A phenylalanine on a strand of FliW, a flagellar assembly protein from Micrococcaceae, was the landmark of this target site, set among leucines, prolines and loops bearing arginines. The binder was a 93-residue miniprotein. Nothing here was measured experimentally: structures and binding effects alike were computed.

Target sequence: MSRKLIPSSALPGFPQAQTLELCAVDGAPGLFALSSPEAPSLRWFVLETAVHLPHYTPQFSEDHLAAVGRPAQNARLVLAVVNTADQRPSANLFAPLLVNDDTGQCAQVLLESQDWPLRHDLSA

Starting binder: MEQRIKNYRVRVREISEEELKRMIEELGGRPLKPFEVVPDPNNPYIFHGFFDKKGKYYAVTIEVLDKEKEIDLDEVQDVLAEIIFEYYFMGFQ

Folding the sequences together gives this model.
Amino acid sequence: MSRKLIPSSALPGFPQAQTLELCAVDGAPGLFALSSPEAPSLRWFVLETAVHLPHYTPQFSEDHLAAVGRPAQNARLVLAVVNTADQRPSANLFAPLLVNDDTGQCAQVLLESQDWPLRHDLSA
Amino acid sequence: MEQRIKNYRVRVREISEEELKRMIEELGGRPLKPFEVVPDPNNPYIFHGFFDKKGKYYAVTIEVLDKEKEIDLDEVQDVLAEIIFEYYFMGFQ
Repeated sequence: MSRKLIPSSALPGFPQAQTLELCAVDGAPGLFALSSPEAPSLRWFVLETAVHLPHYTPQFSEDHLAAVGRPAQNARLVLAVVNTADQRPSANLFAPLLVNDDTGQCAQVLLESQDWPLRHDLSA
Repeated sequence: MEQRIKNYRVRVREISEEELKRMIEELGGRPLKPFEVVPDPNNPYIFHGFFDKKGKYYAVTIEVLDKEKEIDLDEVQDVLAEIIFEYYFMGFQ
């Protein structure tokens, strides 16, 4: 099952990605593959943080919310990008993907001054 | 453990650190990245992945069952990701 997302601004490194496809990984609830037909090299794994990281409580500014159409709290989907550059996977809790679940608008936002880690170890 | 996911037969084995080092050497000698699958050097329909959790090491073998279809490497990677996810979040030890 896949879903179209519309980034409100370019994802870092992928200025050509005007649309994104969010595909559920069958058998792994809350794990998704994120890709773009306009940027074939973009393929990220992302985690639904409300399901898998219950202690992760990011606070979003008005600017963050405005960028994705000011979704109501129950329409905010927060995804953490899985970092695969190191030998062990980690979740980026500093810069999550904020998704308006009603419209598909999304943005990767920076949670400055909240002390969330860039590389939260998933293997511990 | 062995299971079928889509068009693949998947086997997961807990292995020792010494066996991990030996298997990596046989597969090209470099550390593998998370979710990376590596084709078996002798069988193009077999792929290998590795992960660890809480000091235990695991080897994943993914066998393509329908050899008439073109191999979709993104799908093979998704299968590995599903297995790793089960161990990280669904309480396997």

At the start, the binder laid its second helix across that phenylalanine, target F45, which binder F35 also reached from a loop. Binder D74 and D78 formed salt bridges with target R43, while farther along the helix F85, Y88 and F89 met a largely nonpolar surface. Each substitution was made in the working design, the best binder up to that point, and judged against it.

The first design carried L32D, at a loop leucine that only grazed target Q87. Its predicted association with the target was on par with that of the starting binder. The aspartate brushed target D86 and Q87, and a few contacts shifted elsewhere. The position was probably too peripheral for a new charge to matter.

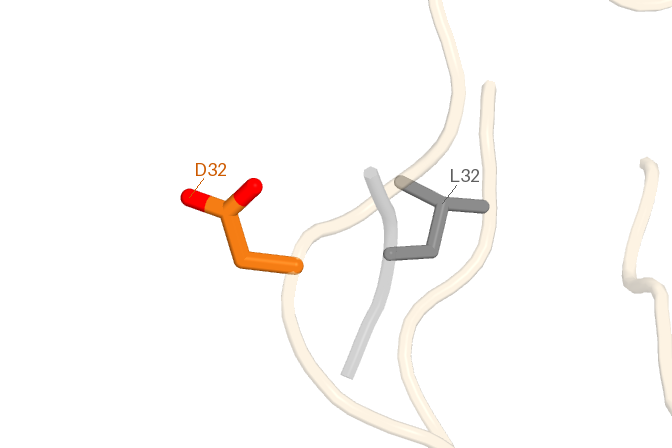
L32D is shown with the old side chain in gray and the new in orange, with no target residue (blue in other close-ups) near enough to be drawn. Throughout, dashed lines are the polar contacts of just the one model drawn; the text goes by what most predictions agree on, which may be fewer bonds.

F35W enlarged the loop aromatic that rested on target F45, V82 and T84. Computed affinity turned out essentially unchanged. Tryptophan kept those partners and also reached target L31 and P89, suggesting that there was room for a larger ring but that phenylalanine already supplied the useful packing.

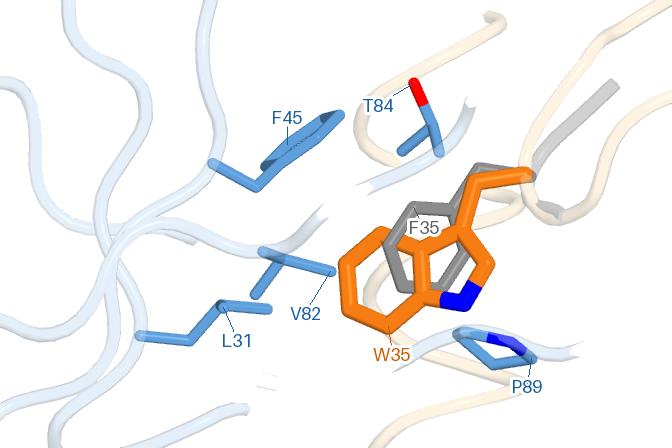
F35W is shown with target L31, F45, V82, T84 and P89.

A81S added a hydroxyl to the helix alanine lying against target F45. With serine installed, the design was predicted to be an inferior binder. It could not be placed reliably on the target, but a plausible cost was burying a polar group against an aromatic ring.

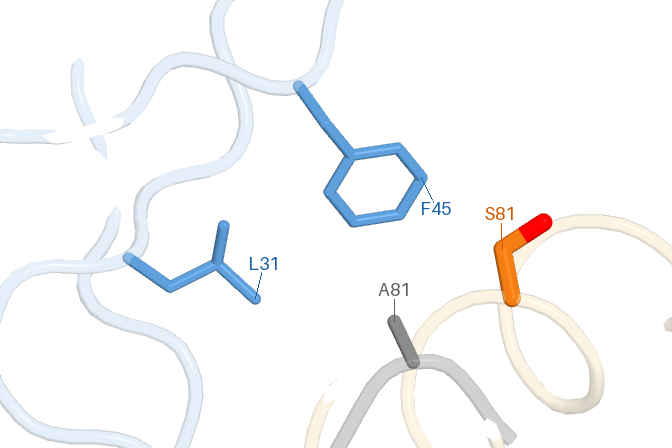
A81S is shown with target L31 and F45.

F85D put an aspartate in place of the ring nestled among target A28, P29, L31, L47 and H52. It appeared severely detrimental to predicted binding. No dependable bound arrangement emerged. A short, charged side chain would presumably leave this patch uncovered and be costly to strip of water.

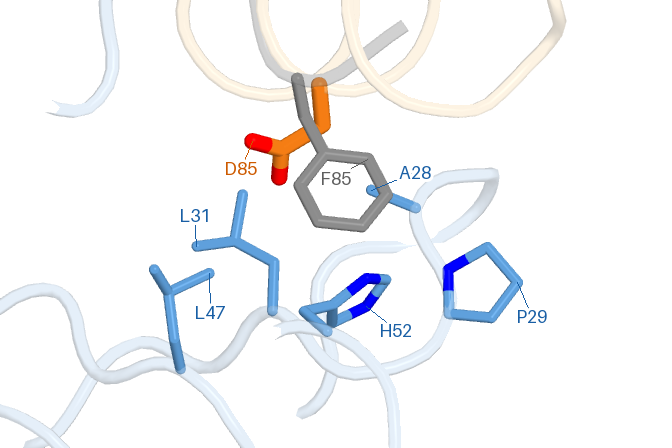
F85D is laid onto the earlier design's pose, with target A28, P29, L31, L47 and H52.

F85V offered the same patch a small hydrophobic residue instead of the ring. Modelled association was strongly disfavored relative to the working design, and the binder's placement was again uncertain. Nonpolar character alone seemed insufficient, since valine has little reach and its branched shape also suits helices poorly.

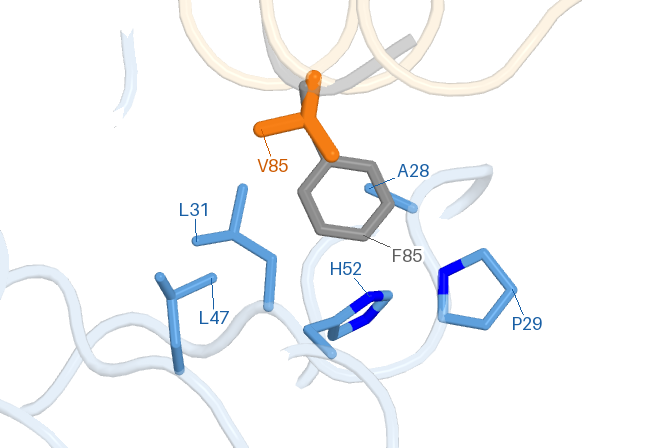
F85V is overlaid on the earlier design's pose beside target A28, P29, L31, L47 and H52.

F85Q replaced that phenylalanine with a flexible, neutral amide. Predicted affinity came out far lower, with no trustworthy complex to inspect. Glutamine is longer than valine and comfortable in a helix, so the common deficit was probably the missing aromatic surface.

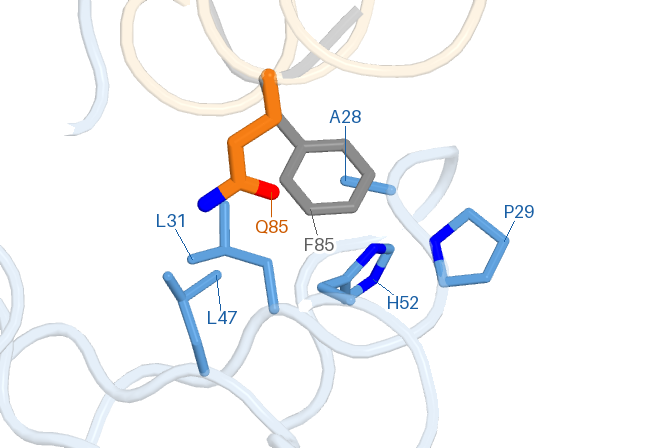
F85Q is superimposed on the earlier design's pose among target A28, P29, L31, L47 and H52.

E82F changed a helix glutamate that leaned on target G27. The result was modelled as a poorer binder, and its position on the target was unresolved. The target loop around that glycine may have offered no pocket for a bulky ring.

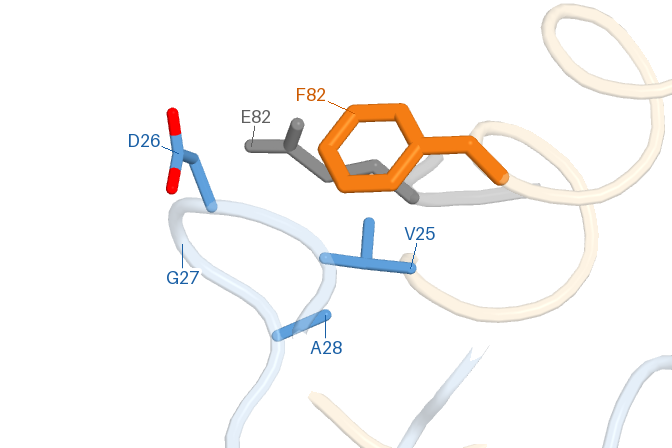
E82F is shown with target V25, D26, G27 and A28.

E82Y gave the same position beside target G27 a ring with a polar tip. This appeared detrimental to computed binding and likewise yielded no reliable geometry. As the hydroxyl brought no rescue, ring bulk or the loss of glutamate seemed the likely cause in both designs.

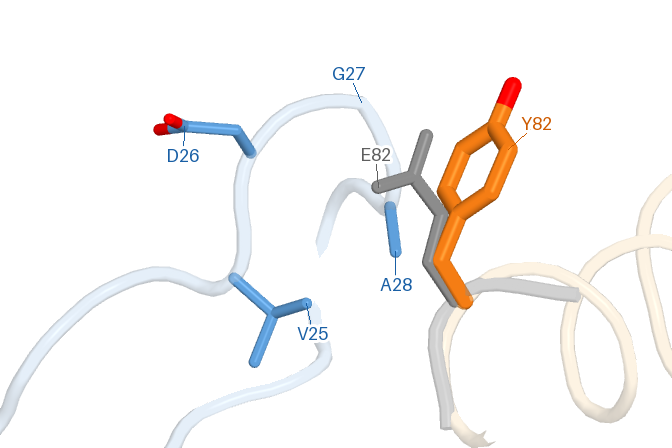
E82Y is shown with target V25, D26, G27 and A28.

P31R exchanged a loop proline touching target Q87 for arginine. Predicted association was level with that of the working design. Arginine kept the contact and added a hydrogen bond to the glutamine, perhaps worth little at an edge where water could compete.

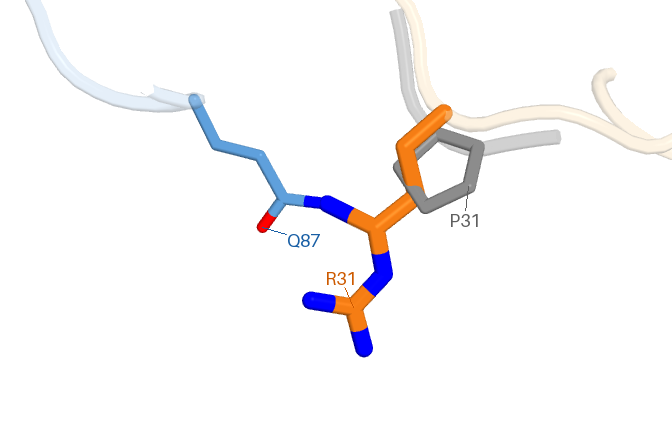
P31R is shown beside target Q87.

E86M removed the charge from a helix residue that scarcely reached target G27. Expected affinity stayed about the same. Methionine made equally marginal contact, so it probably buried little new surface, and the starting binder remained the working design.

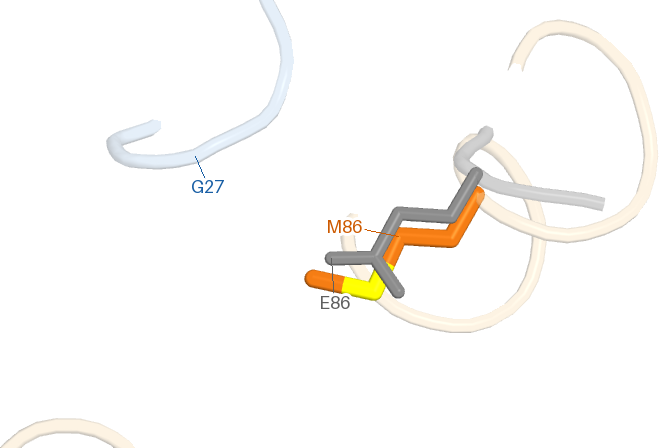
E86M is shown beside target G27.

F85Y added a hydroxyl to the ring seated against target A28, P29, L31, L47 and H52. With tyrosine installed, the model indicated a superior binder, and this became the working design. The ring kept its packing except with target L47, and formed hydrogen bonds to target H52 and the backbone of target P29. Tyrosine apparently preserved the aromatic surface that aspartate, valine and glutamine lacked while satisfying polar groups at the rim of the patch.

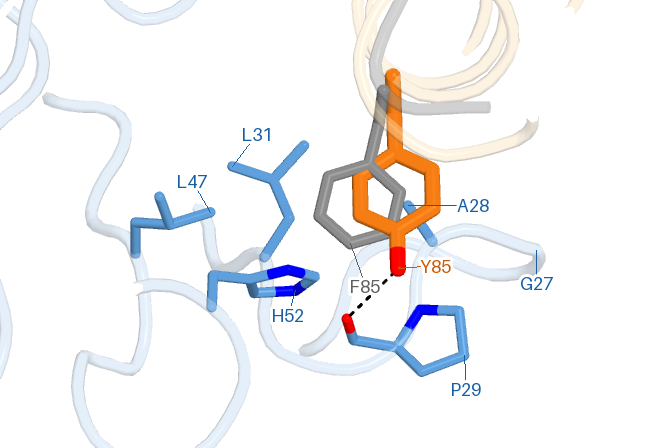
F85Y is shown with target G27, A28, P29, L31, L47 and H52.

On that background, D52Y replaced an aspartate on the binder's third strand that lay against target R88 and formed a salt bridge with it. The substitution appeared beneficial to predicted binding and was carried forward. Binder Y52 still lay against the arginine and gained a backbone-to-backbone hydrogen bond with target Q87, while binder P34 lost touch with target D86, Q87 and P89. An aromatic ring can pack well along arginine, and this, with the backbone pairing, may have outweighed the lost salt bridge.

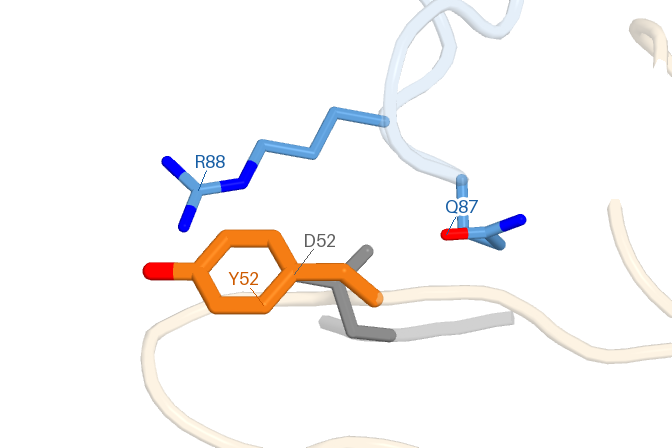
D52Y is shown with target Q87 and R88.

I24M altered a residue of the binder's first helix that just skimmed target Q87. Computed association was comparable to that of the working design. Methionine made fuller contact with the glutamine, but nonpolar packing against a polar loop residue probably offered little.

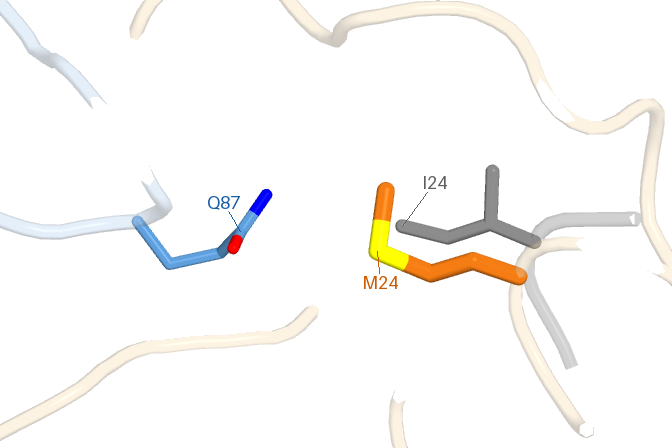
I24M is shown beside target Q87.

K54L replaced a loop lysine that, in the working design, made only glancing contact with target S123. Modelled affinity was effectively unchanged. Leucine settled against target S123 and A124, small residues at the end of the chain that presumably gave it little shelter.

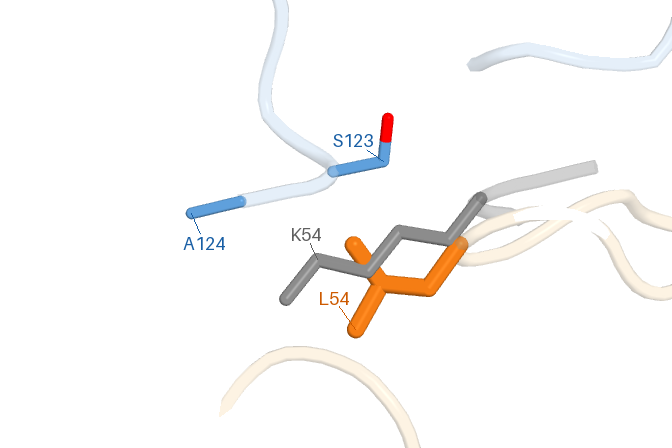
K54L is shown with target S123 and A124.

D78E added a methylene to a helix aspartate salt-bridged to target R43. The design was predicted to be a far inferior binder. Yet the bridge survived, the glutamate touched target F45, and binder D74 gained a backbone hydrogen bond with target R43. These contacts did not explain the loss, although the longer side chain may have been awkward to accommodate.

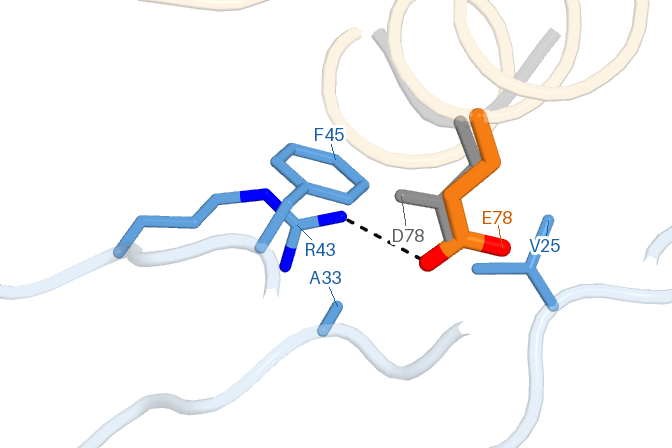
D78E is shown with target V25, A33, R43 and F45.

Y88I put an isoleucine where a helix tyrosine had rested on target P89, L122 and S123. It appeared highly beneficial to computed binding and joined F85Y and D52Y in the working design. Isoleucine retained target P89 and L122, leaving target S123 to pack with binder Y52 and pair backbones with binder K54. Binder K53 also gained a hydrogen bond to the backbone of target A124, while binder P34 lost contact with target T84. A smaller aliphatic residue may have let the target's tail draw closer to the binder.

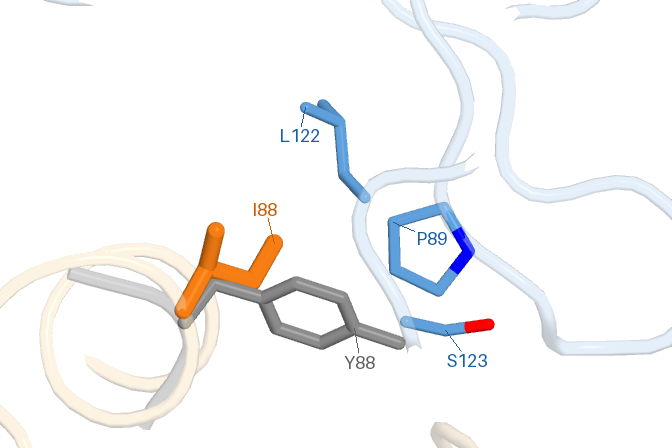
Y88I is shown with target P89, L122 and S123.

I88L moved the branch point of the side chain now touching target P89 and L122. Predicted association was on par with that of the working design, so isoleucine stayed. Leucine held the same partners, suggesting that compact hydrophobic bulk mattered more than exact shape.

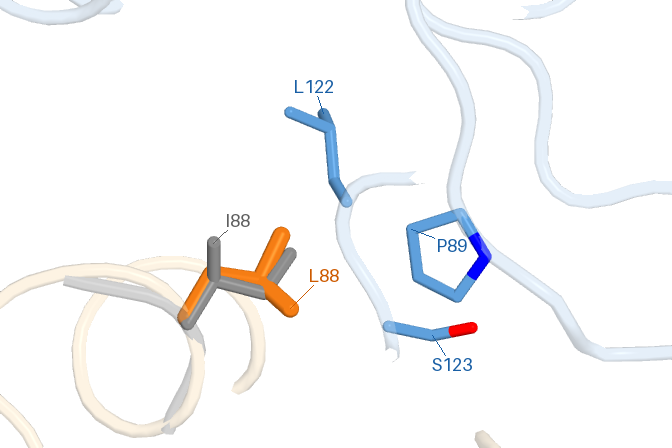
I88L is shown with target P89, L122 and S123.

The best design overall carried D52Y/F85Y/Y88I. It was predicted to bind far better than the start, and its interface was modelled with confidence.

Final binder: MEQRIKNYRVRVREISEEELKRMIEELGGRPLKPFEVVPDPNNPYIFHGFFYKKGKYYAVTIEVLDKEKEIDLDEVQDVLAEIIYEYIFMGFQ

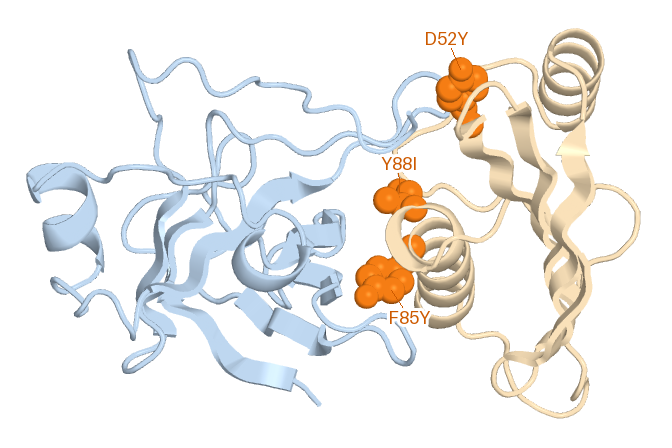
The final complex is shown with the target in pale blue, the binder in pale orange and the side chains of D52Y/F85Y/Y88I as orange spheres.

Taken together, the predictions favored a binder helix with an aromatic ring at position 85, preferably a tyrosine able to hydrogen-bond to target H52 and the P29 backbone, and with isoleucine or leucine at 88 against target P89 and L122. They preferred alanine to serine at binder position 81 over target F45, and strongly preferred aspartate to glutamate at 78 beside target R43. Outside the helix, they favored tyrosine at binder position 52 against target R88 and accepted either phenylalanine or tryptophan at 35. The substitutions tried at binder positions 24, 31, 32, 54 and 86 made little predicted difference, even where they added contacts. The models argued against bulky rings at binder position 82, a hydroxyl at 81 and, above all, a longer acid at 78 or the loss of the ring at 85.